# Side-chain replacements in a minibinder against ClpS

The target was the ATP-dependent Clp protease adaptor ClpS from Chloroflexota.

Target sequence: MTASETTTRTAPAEIATPDSGQQVAPRYHLVLIDDDYHTYAYVIEMLGRIFGYGKEKAFALARIVDTEGRVIVETAGHEQVTRNQDKIHGYGADPRIPTSQGSMSALVEEAP

Starting binder sequence: QKNKFNVKEAFVGLMIAHLYEVAKRKGLTLDNPEDARLIELSIEAIKEYTPEQIERMINIILTLSQEETDRWFDKQINMIMDWAKEEMAQ

Structure prediction before any mutation:
Amino acid sequence: MTASETTTRTAPAEIATPDSGQQVAPRYHLVLIDDDYHTYAYVIEMLGRIFGYGKEKAFALARIVDTEGRVIVETAGHEQVTRNQDKIHGYGADPRIPTSQGSMSALVEEAP
Amino acid sequence: QKNKFNVKEAFVGLMIAHLYEVAKRKGLTLDNPEDARLIELSIEAIKEYTPEQIERMINIILTLSQEETDRWFDKQINMIMDWAKEEMAQ
């Protein structure tokens, strides 16, 4: 076992640059609000069910709502964000938390 | 509940699951020792990401659509596997 090659070896520190995408100019944000009654698993499952997000995207959103208290989960037209707000409000309690009594809260905010 | 969650370990798990999906698409098998070593080195590289690097990846994903997230994850895993191939060549 040689020490000289292994002493400075670093796994890839580089993080890939995302591909460019085209953007629509949406008018409203749907904002998920943190609370103490829902787990990461609940948020990931709910976002997957309501928005079709994969586990990676839903995980990122769950992390941000956990750390920042809120996260924009969708930016779209008013009708669409209102429908999905209703789906969030109807999703139900987290069965993993005995004191969970209902759904998470979401707000509709006008985008700048 | 959330305050006992290990974010790095959970995200590393997602990366490793994605690595196996990429490996399967490339036709790699664990029965082939060279393929198995490539996968093993790639997993070791994934586990070496720092919490700060994991948070940066999370913030990148936050800005992406679902389709862009899928492409980004493939790109990231391919970069790791390419690094591992070069390490094996030495």

All structures and outcomes described here were computed, and none was measured experimentally.

## Design 1: E48D and I60S

With E48D and I60S in the binder, predicted affinity fell, so the starting sequence remained the running best. D48 only grazed target A11, where E48 had made no steady contact. S60 still lay against target P18, but a small polar side chain probably covered the proline ring less well than isoleucine. Nearby, binder I61 lost target K57 while binder L62 gained target L61. Either replacement could have caused the decline.

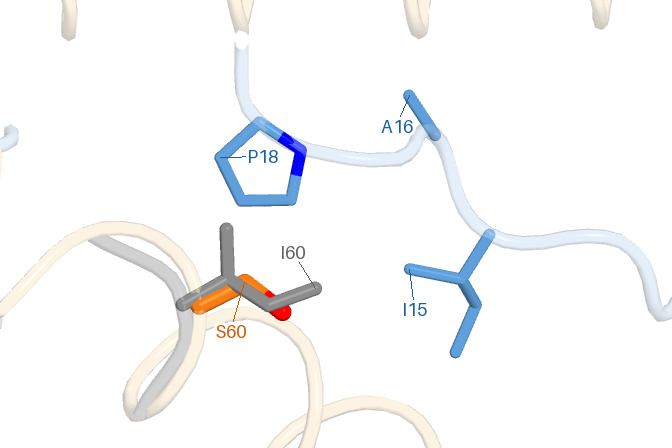
I60S beside target I15, A16 and P18, with the old side chain in gray, the new one in orange and target residues in blue. Each close-up shows one of several predicted models, with close polar atoms joined by dashes; the text goes by what most predictions agree on, which may be fewer bonds.

## Design 2: Q66L

Q66L sent computed binding sharply down and was discarded. In binder helix 4, Q66 had rested against target Y53 and hydrogen-bonded to the backbone of target G54. Leucine cannot form that side-chain bond, which may explain the loss, although the variant could not be placed reliably on the target.

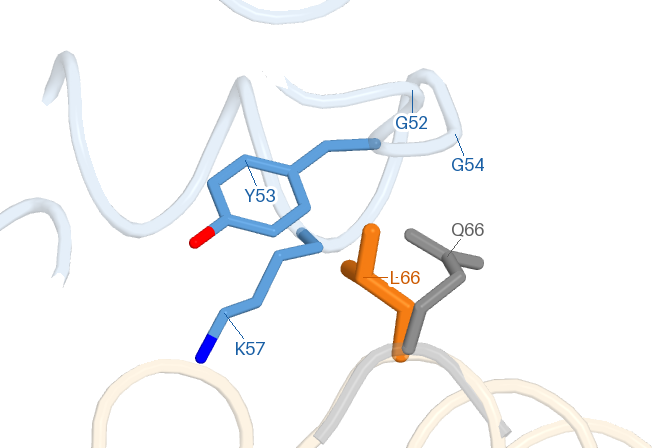
Q66L laid onto the earlier design's pose, with target G52, Y53, G54 and K57.

## Design 3: Q1M and F5V

The pair Q1M and F5V raised predicted affinity and became the running best. In the binder's N-terminal loop, Q1 had touched target I97. M1 instead settled against target T39, Y40, V43 and D66, with backbone hydrogen bonds to target D34 and D35. Binder K2 took over the I97 contact and bonded, backbone to backbone, with target H38.

Binder F5 had contacted target Y40 and F59, and the smaller V5 kept Y40 in this model. Flexible, nonpolar methionine plausibly anchored the loop, but the contributions of the two replacements were not separated.

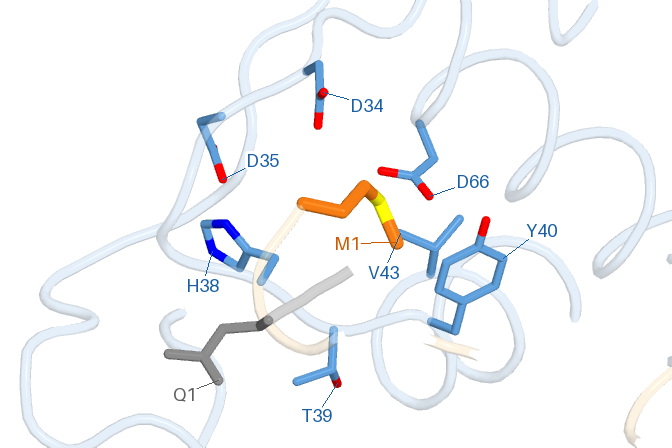
Q1M, with the old binder laid onto the new pose, among target D34, D35, H38, T39, Y40, V43 and D66.

## Design 4: E55V

After E55V, predicted affinity fell far below the running best, and glutamate was retained. E55, in binder helix 3, had formed a salt bridge with target R63, which the short, uncharged valine hardly reached. Losing that charge pair was the likely cause, though contacts with target P12 and A13 also disappeared.

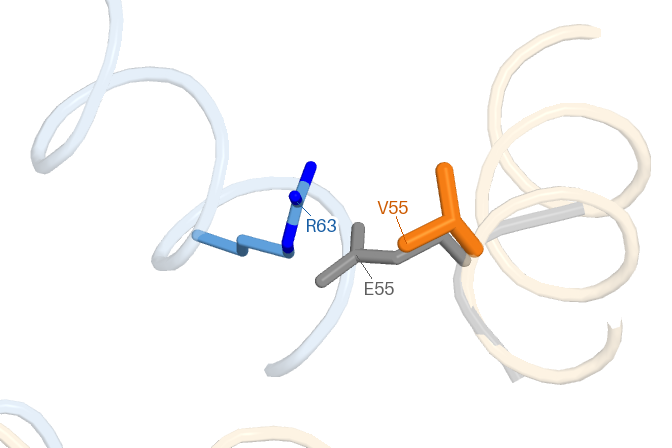
E55V next to target R63.

## Design 5: F73M

Computed binding went up with F73M, which joined the running best. Both side chains, in binder helix 4, lay against target E56. Binder I61 now touched E56 too, while binder Y49 lost target A13. Methionine may have fitted more easily than a rigid ring, but the contacts offered no clear explanation.

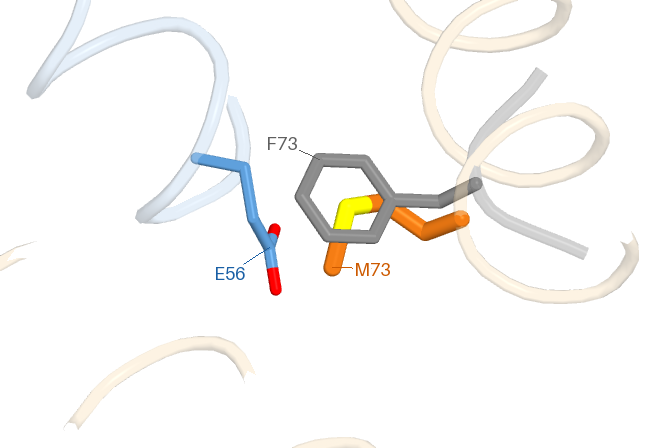
F73M next to target E56.

## Design 6: F11D and L62V

F11D together with L62V lowered predicted affinity, and neither was kept. In binder helix 1, D11 preserved contact with target F59 and added a salt bridge to target R63, but gave up an aromatic surface. In helix 3, V62 touched target A60 and L61, as leucine had, without reaching target I64. Binder L14 also lost target K55. Whichever replacement was responsible, a new salt bridge was not enough to compensate.

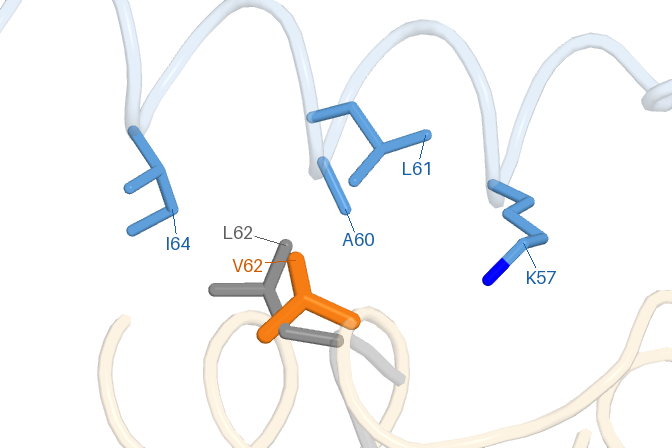
L62V, with the old binder laid onto the new pose, near target K57, A60, L61 and I64.

## Design 7: I58P

I58P brought a large fall in predicted affinity and was rejected. Binder I58 had sat against target F59, A60 and R63. Proline lost the R63 contact, although binder N59 gained a hydrogen bond to that arginine. Because proline lacks a backbone amide hydrogen, it probably also strained helix 3.

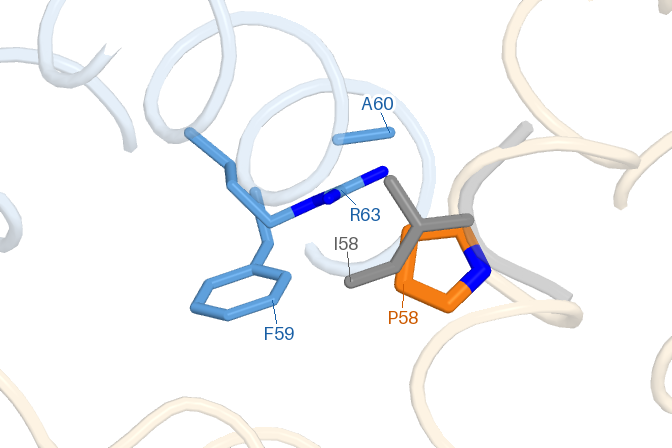
I58P facing target F59, A60 and R63.

## Design 8: L14E and I61Y

When L14E and I61Y were combined, computed binding went down steeply, and the running best stood. Binder L14 had contacted target K55, E56 and F59, and binder I61 had contacted target E56, K57 and A60. No dependable model of the new complex emerged. Glutamate might have been repelled by target E56, or tyrosine might have been too bulky for the space between the helices.

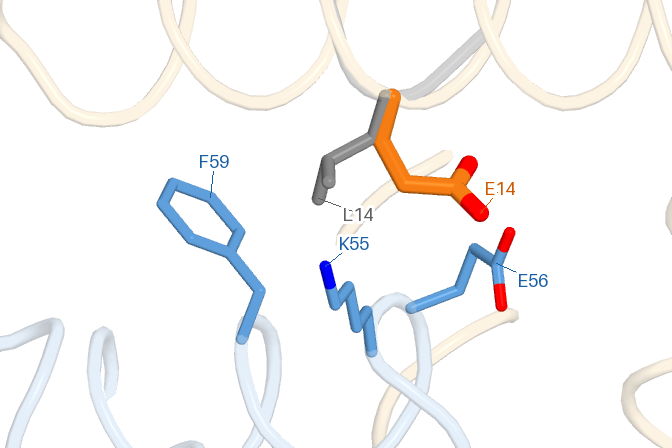
L14E laid onto the earlier design's pose, with target K55, E56 and F59.

## Design 9: L62A

With L62A, predicted affinity rose, giving a new running best. In binder helix 3, leucine had touched target A60, L61 and I64, whereas alanine touched only I64. Elsewhere, binder Y49 gained a hydrogen bond to the backbone of target E14, and binder D70 no longer sat close to the like-charged target E56. The smaller side chain may have let the whole binder settle more favorably despite reduced local contact.

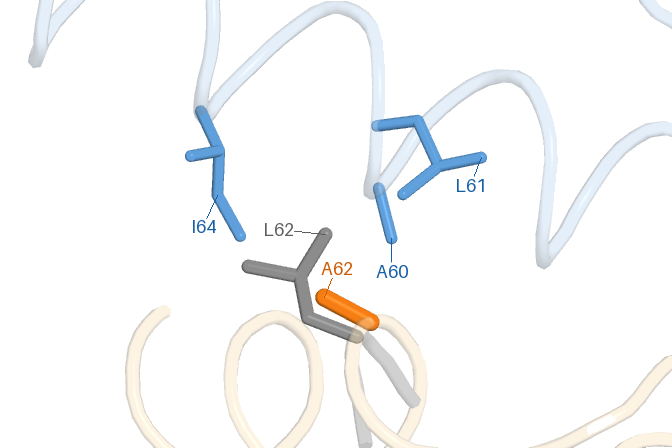
L62A, with the old binder laid onto the new pose, near target A60, L61 and I64.

## Design 10: V5T

V5T left computed binding about the same and was not adopted. In the running best, binder V5 touched target Y40 and F59, and the similarly shaped threonine kept only Y40. This loop position apparently tolerated a hydroxyl group.

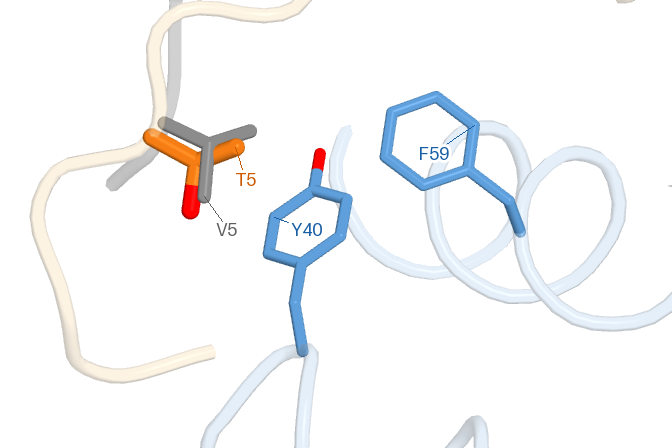
V5T beside target Y40 and F59.

## Design 11: K4R and W83Y

Under K4R and W83Y, predicted affinity held steady, and the running best was unchanged. In the binder's N-terminal loop, R4 lost the salt bridge that lysine had made with target D66. In helix 4, W83 had contacted target T10 and A11, while Y83 met target A11 and P12. Neither original side chain seemed essential, unless opposing effects cancelled.

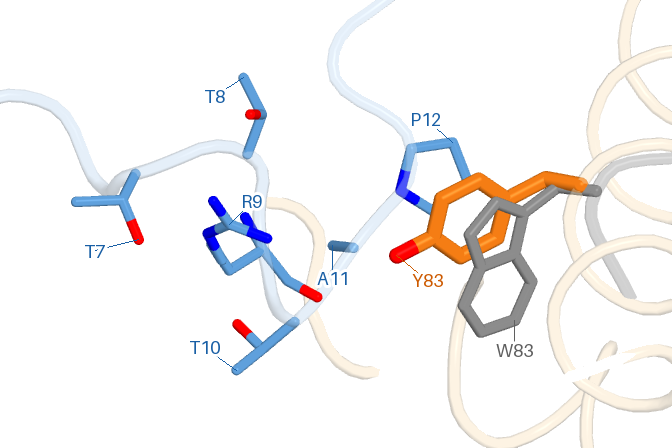
W83Y along target T7, T8, R9, T10, A11 and P12.

## Design 12: Y49F

Y49F made little difference to computed binding, so tyrosine stayed in this binder loop. Phenylalanine kept the contact with target A13 but, lacking a hydroxyl, lost the hydrogen bond to the backbone of target E14. That bond appeared to add little, perhaps because water could substitute for it.

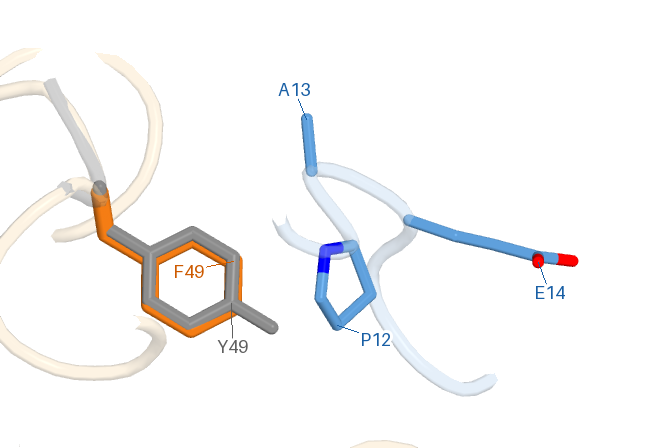
Y49F beside target P12, A13 and E14.

## Design 13: M57I

Following M57I, predicted affinity was essentially unchanged, and methionine was retained. Both residues reached from binder helix 3 to target I15, suggesting that either nonpolar shape could cover that side chain.

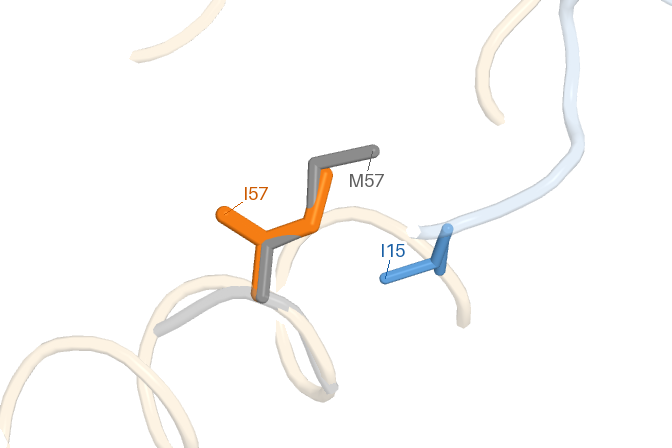
M57I next to target I15.

## Design 14: V5I and Q76N

V5I and Q76N together kept computed binding level and were not carried forward. Binder I5 touched target Y40 and F59 as valine had. In helix 4, Q76 had hydrogen-bonded to the backbone of target E14 and A16 and leaned on target I15 and A16. The shorter asparagine retained only the bond to A16. Other shifts, including a new hydrogen bond from binder H18 to target E56, may have offset the loss.

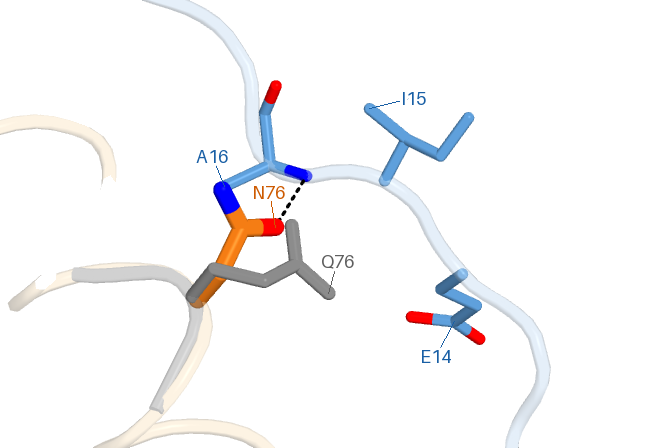
Q76N alongside target E14, I15 and A16.

## Design 15: M79R

M79R produced no clear change in predicted affinity and was set aside. In binder helix 4, arginine preserved methionine's contacts with target E14 and A16 and added a salt bridge to E14. The cost of drawing charged groups out of water may have consumed the benefit of pairing them.

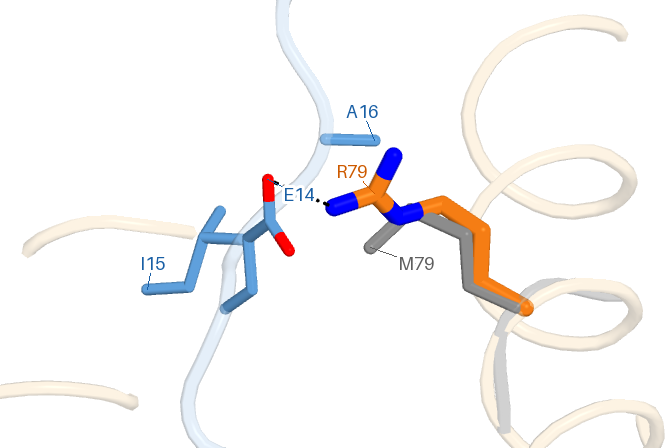
M79R alongside target E14, I15 and A16.

## Design 16: L64Y

With L64Y, computed binding stayed near that of the running best, which kept leucine. Either residue in this binder loop rested on target P18 and made a backbone hydrogen bond to target K57. Binder W72 shifted from target P18 to I15, so the ring seemed to be accommodated by local rearrangement.

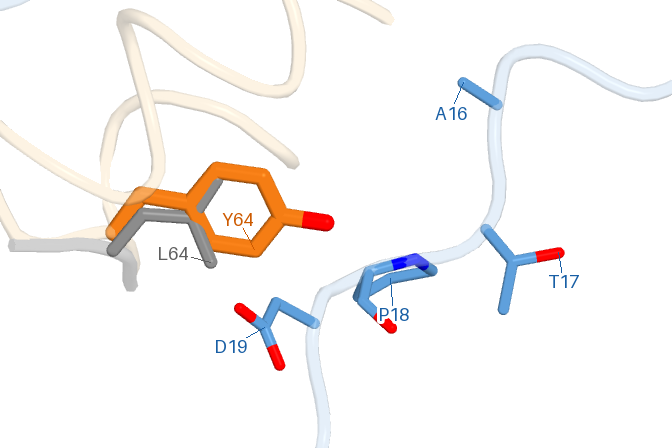
L64Y near target A16, T17, P18 and D19.

## Design 17: M1Q and V7G

M1Q and V7G took computed binding down, and both were dropped. Binder Q1 merely brushed target T39, losing methionine's other packing and the backbone bonds to target D34 and D35. Binder K2 also lost its bond to target H38. In helix 1, G7 scarcely reached target F59 and R63, which valine had covered. The result was consistent with an anchoring role for M1, but glycine's missing side chain and poor helix propensity could also explain it.

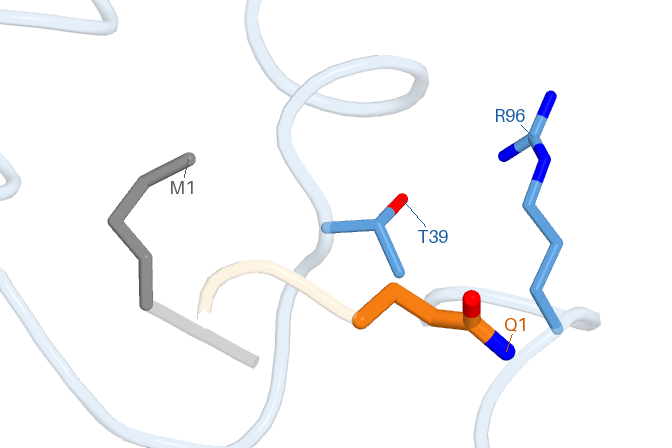
M1Q, with the old binder laid onto the new pose, near target T39 and R96.

## Design 18: I60V

After I60V, predicted affinity was about the same, and isoleucine stayed. Valine, in binder helix 3, made only marginal contact with target P18, so close packing there seemed dispensable. The decline in design 1 may therefore have reflected serine's polarity, or E48D, more than side-chain size.

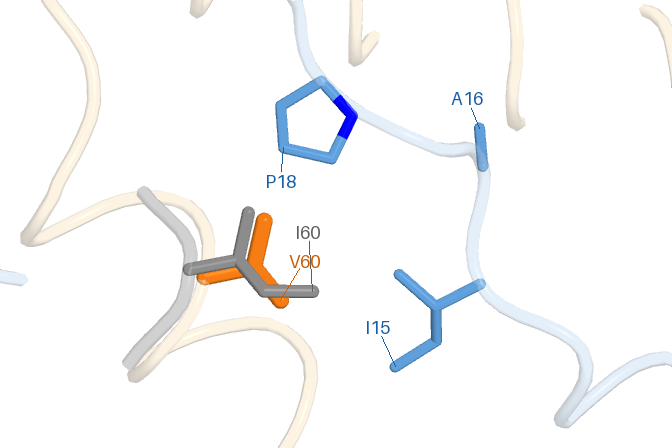
I60V beside target I15, A16 and P18.

## The overall best design

Design 9 was the best overall. It carried Q1M, F5V, L62A and F73M, and its predicted affinity was far above that of the start, with a confidently modelled interface.

Final binder sequence: MKNKVNVKEAFVGLMIAHLYEVAKRKGLTLDNPEDARLIELSIEAIKEYTPEQIERMINIIATLSQEETDRWMDKQINMIMDWAKEEMAQ

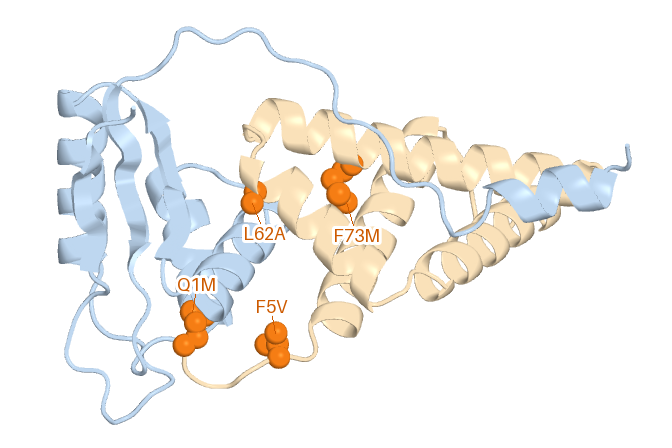
The whole final complex, with the target in pale blue, the binder in pale orange and side chains that differ from the start as orange spheres.

## What this target wants from a binder

The predictions most clearly favored keeping binder E55, an acid opposite target R63; I58, a helix-compatible nonpolar residue against target F59, A60 and R63; and Q66, a hydrogen-bonding amide at the backbone of target G54. They also favored small alanine at binder position 62 and flexible methionine at 73. Paired replacements gave less direct support for methionine at position 1, beside target Y40 and V43, and for the nonpolar binder residues V7, F11, L14 and I61 along the target helix bearing F59.

The predictions were more permissive at binder position 5, which accepted valine, threonine or isoleucine. Along the target's extended N-terminal segment, they tolerated the aromatic residues tried at binder positions 49 and 83, hydrophobic ones at 57, 60 and 64, either amide at 76 and either long side chain at 79.

The computed outcomes argued against proline at binder position 58 and against trading the polar groups at 55 or 66 for hydrocarbon. More tentatively, they disfavored acids at 11 and 14, glycine at 7, serine at 60 and a bulky ring at 61. An added salt bridge was no guarantee of higher predicted affinity.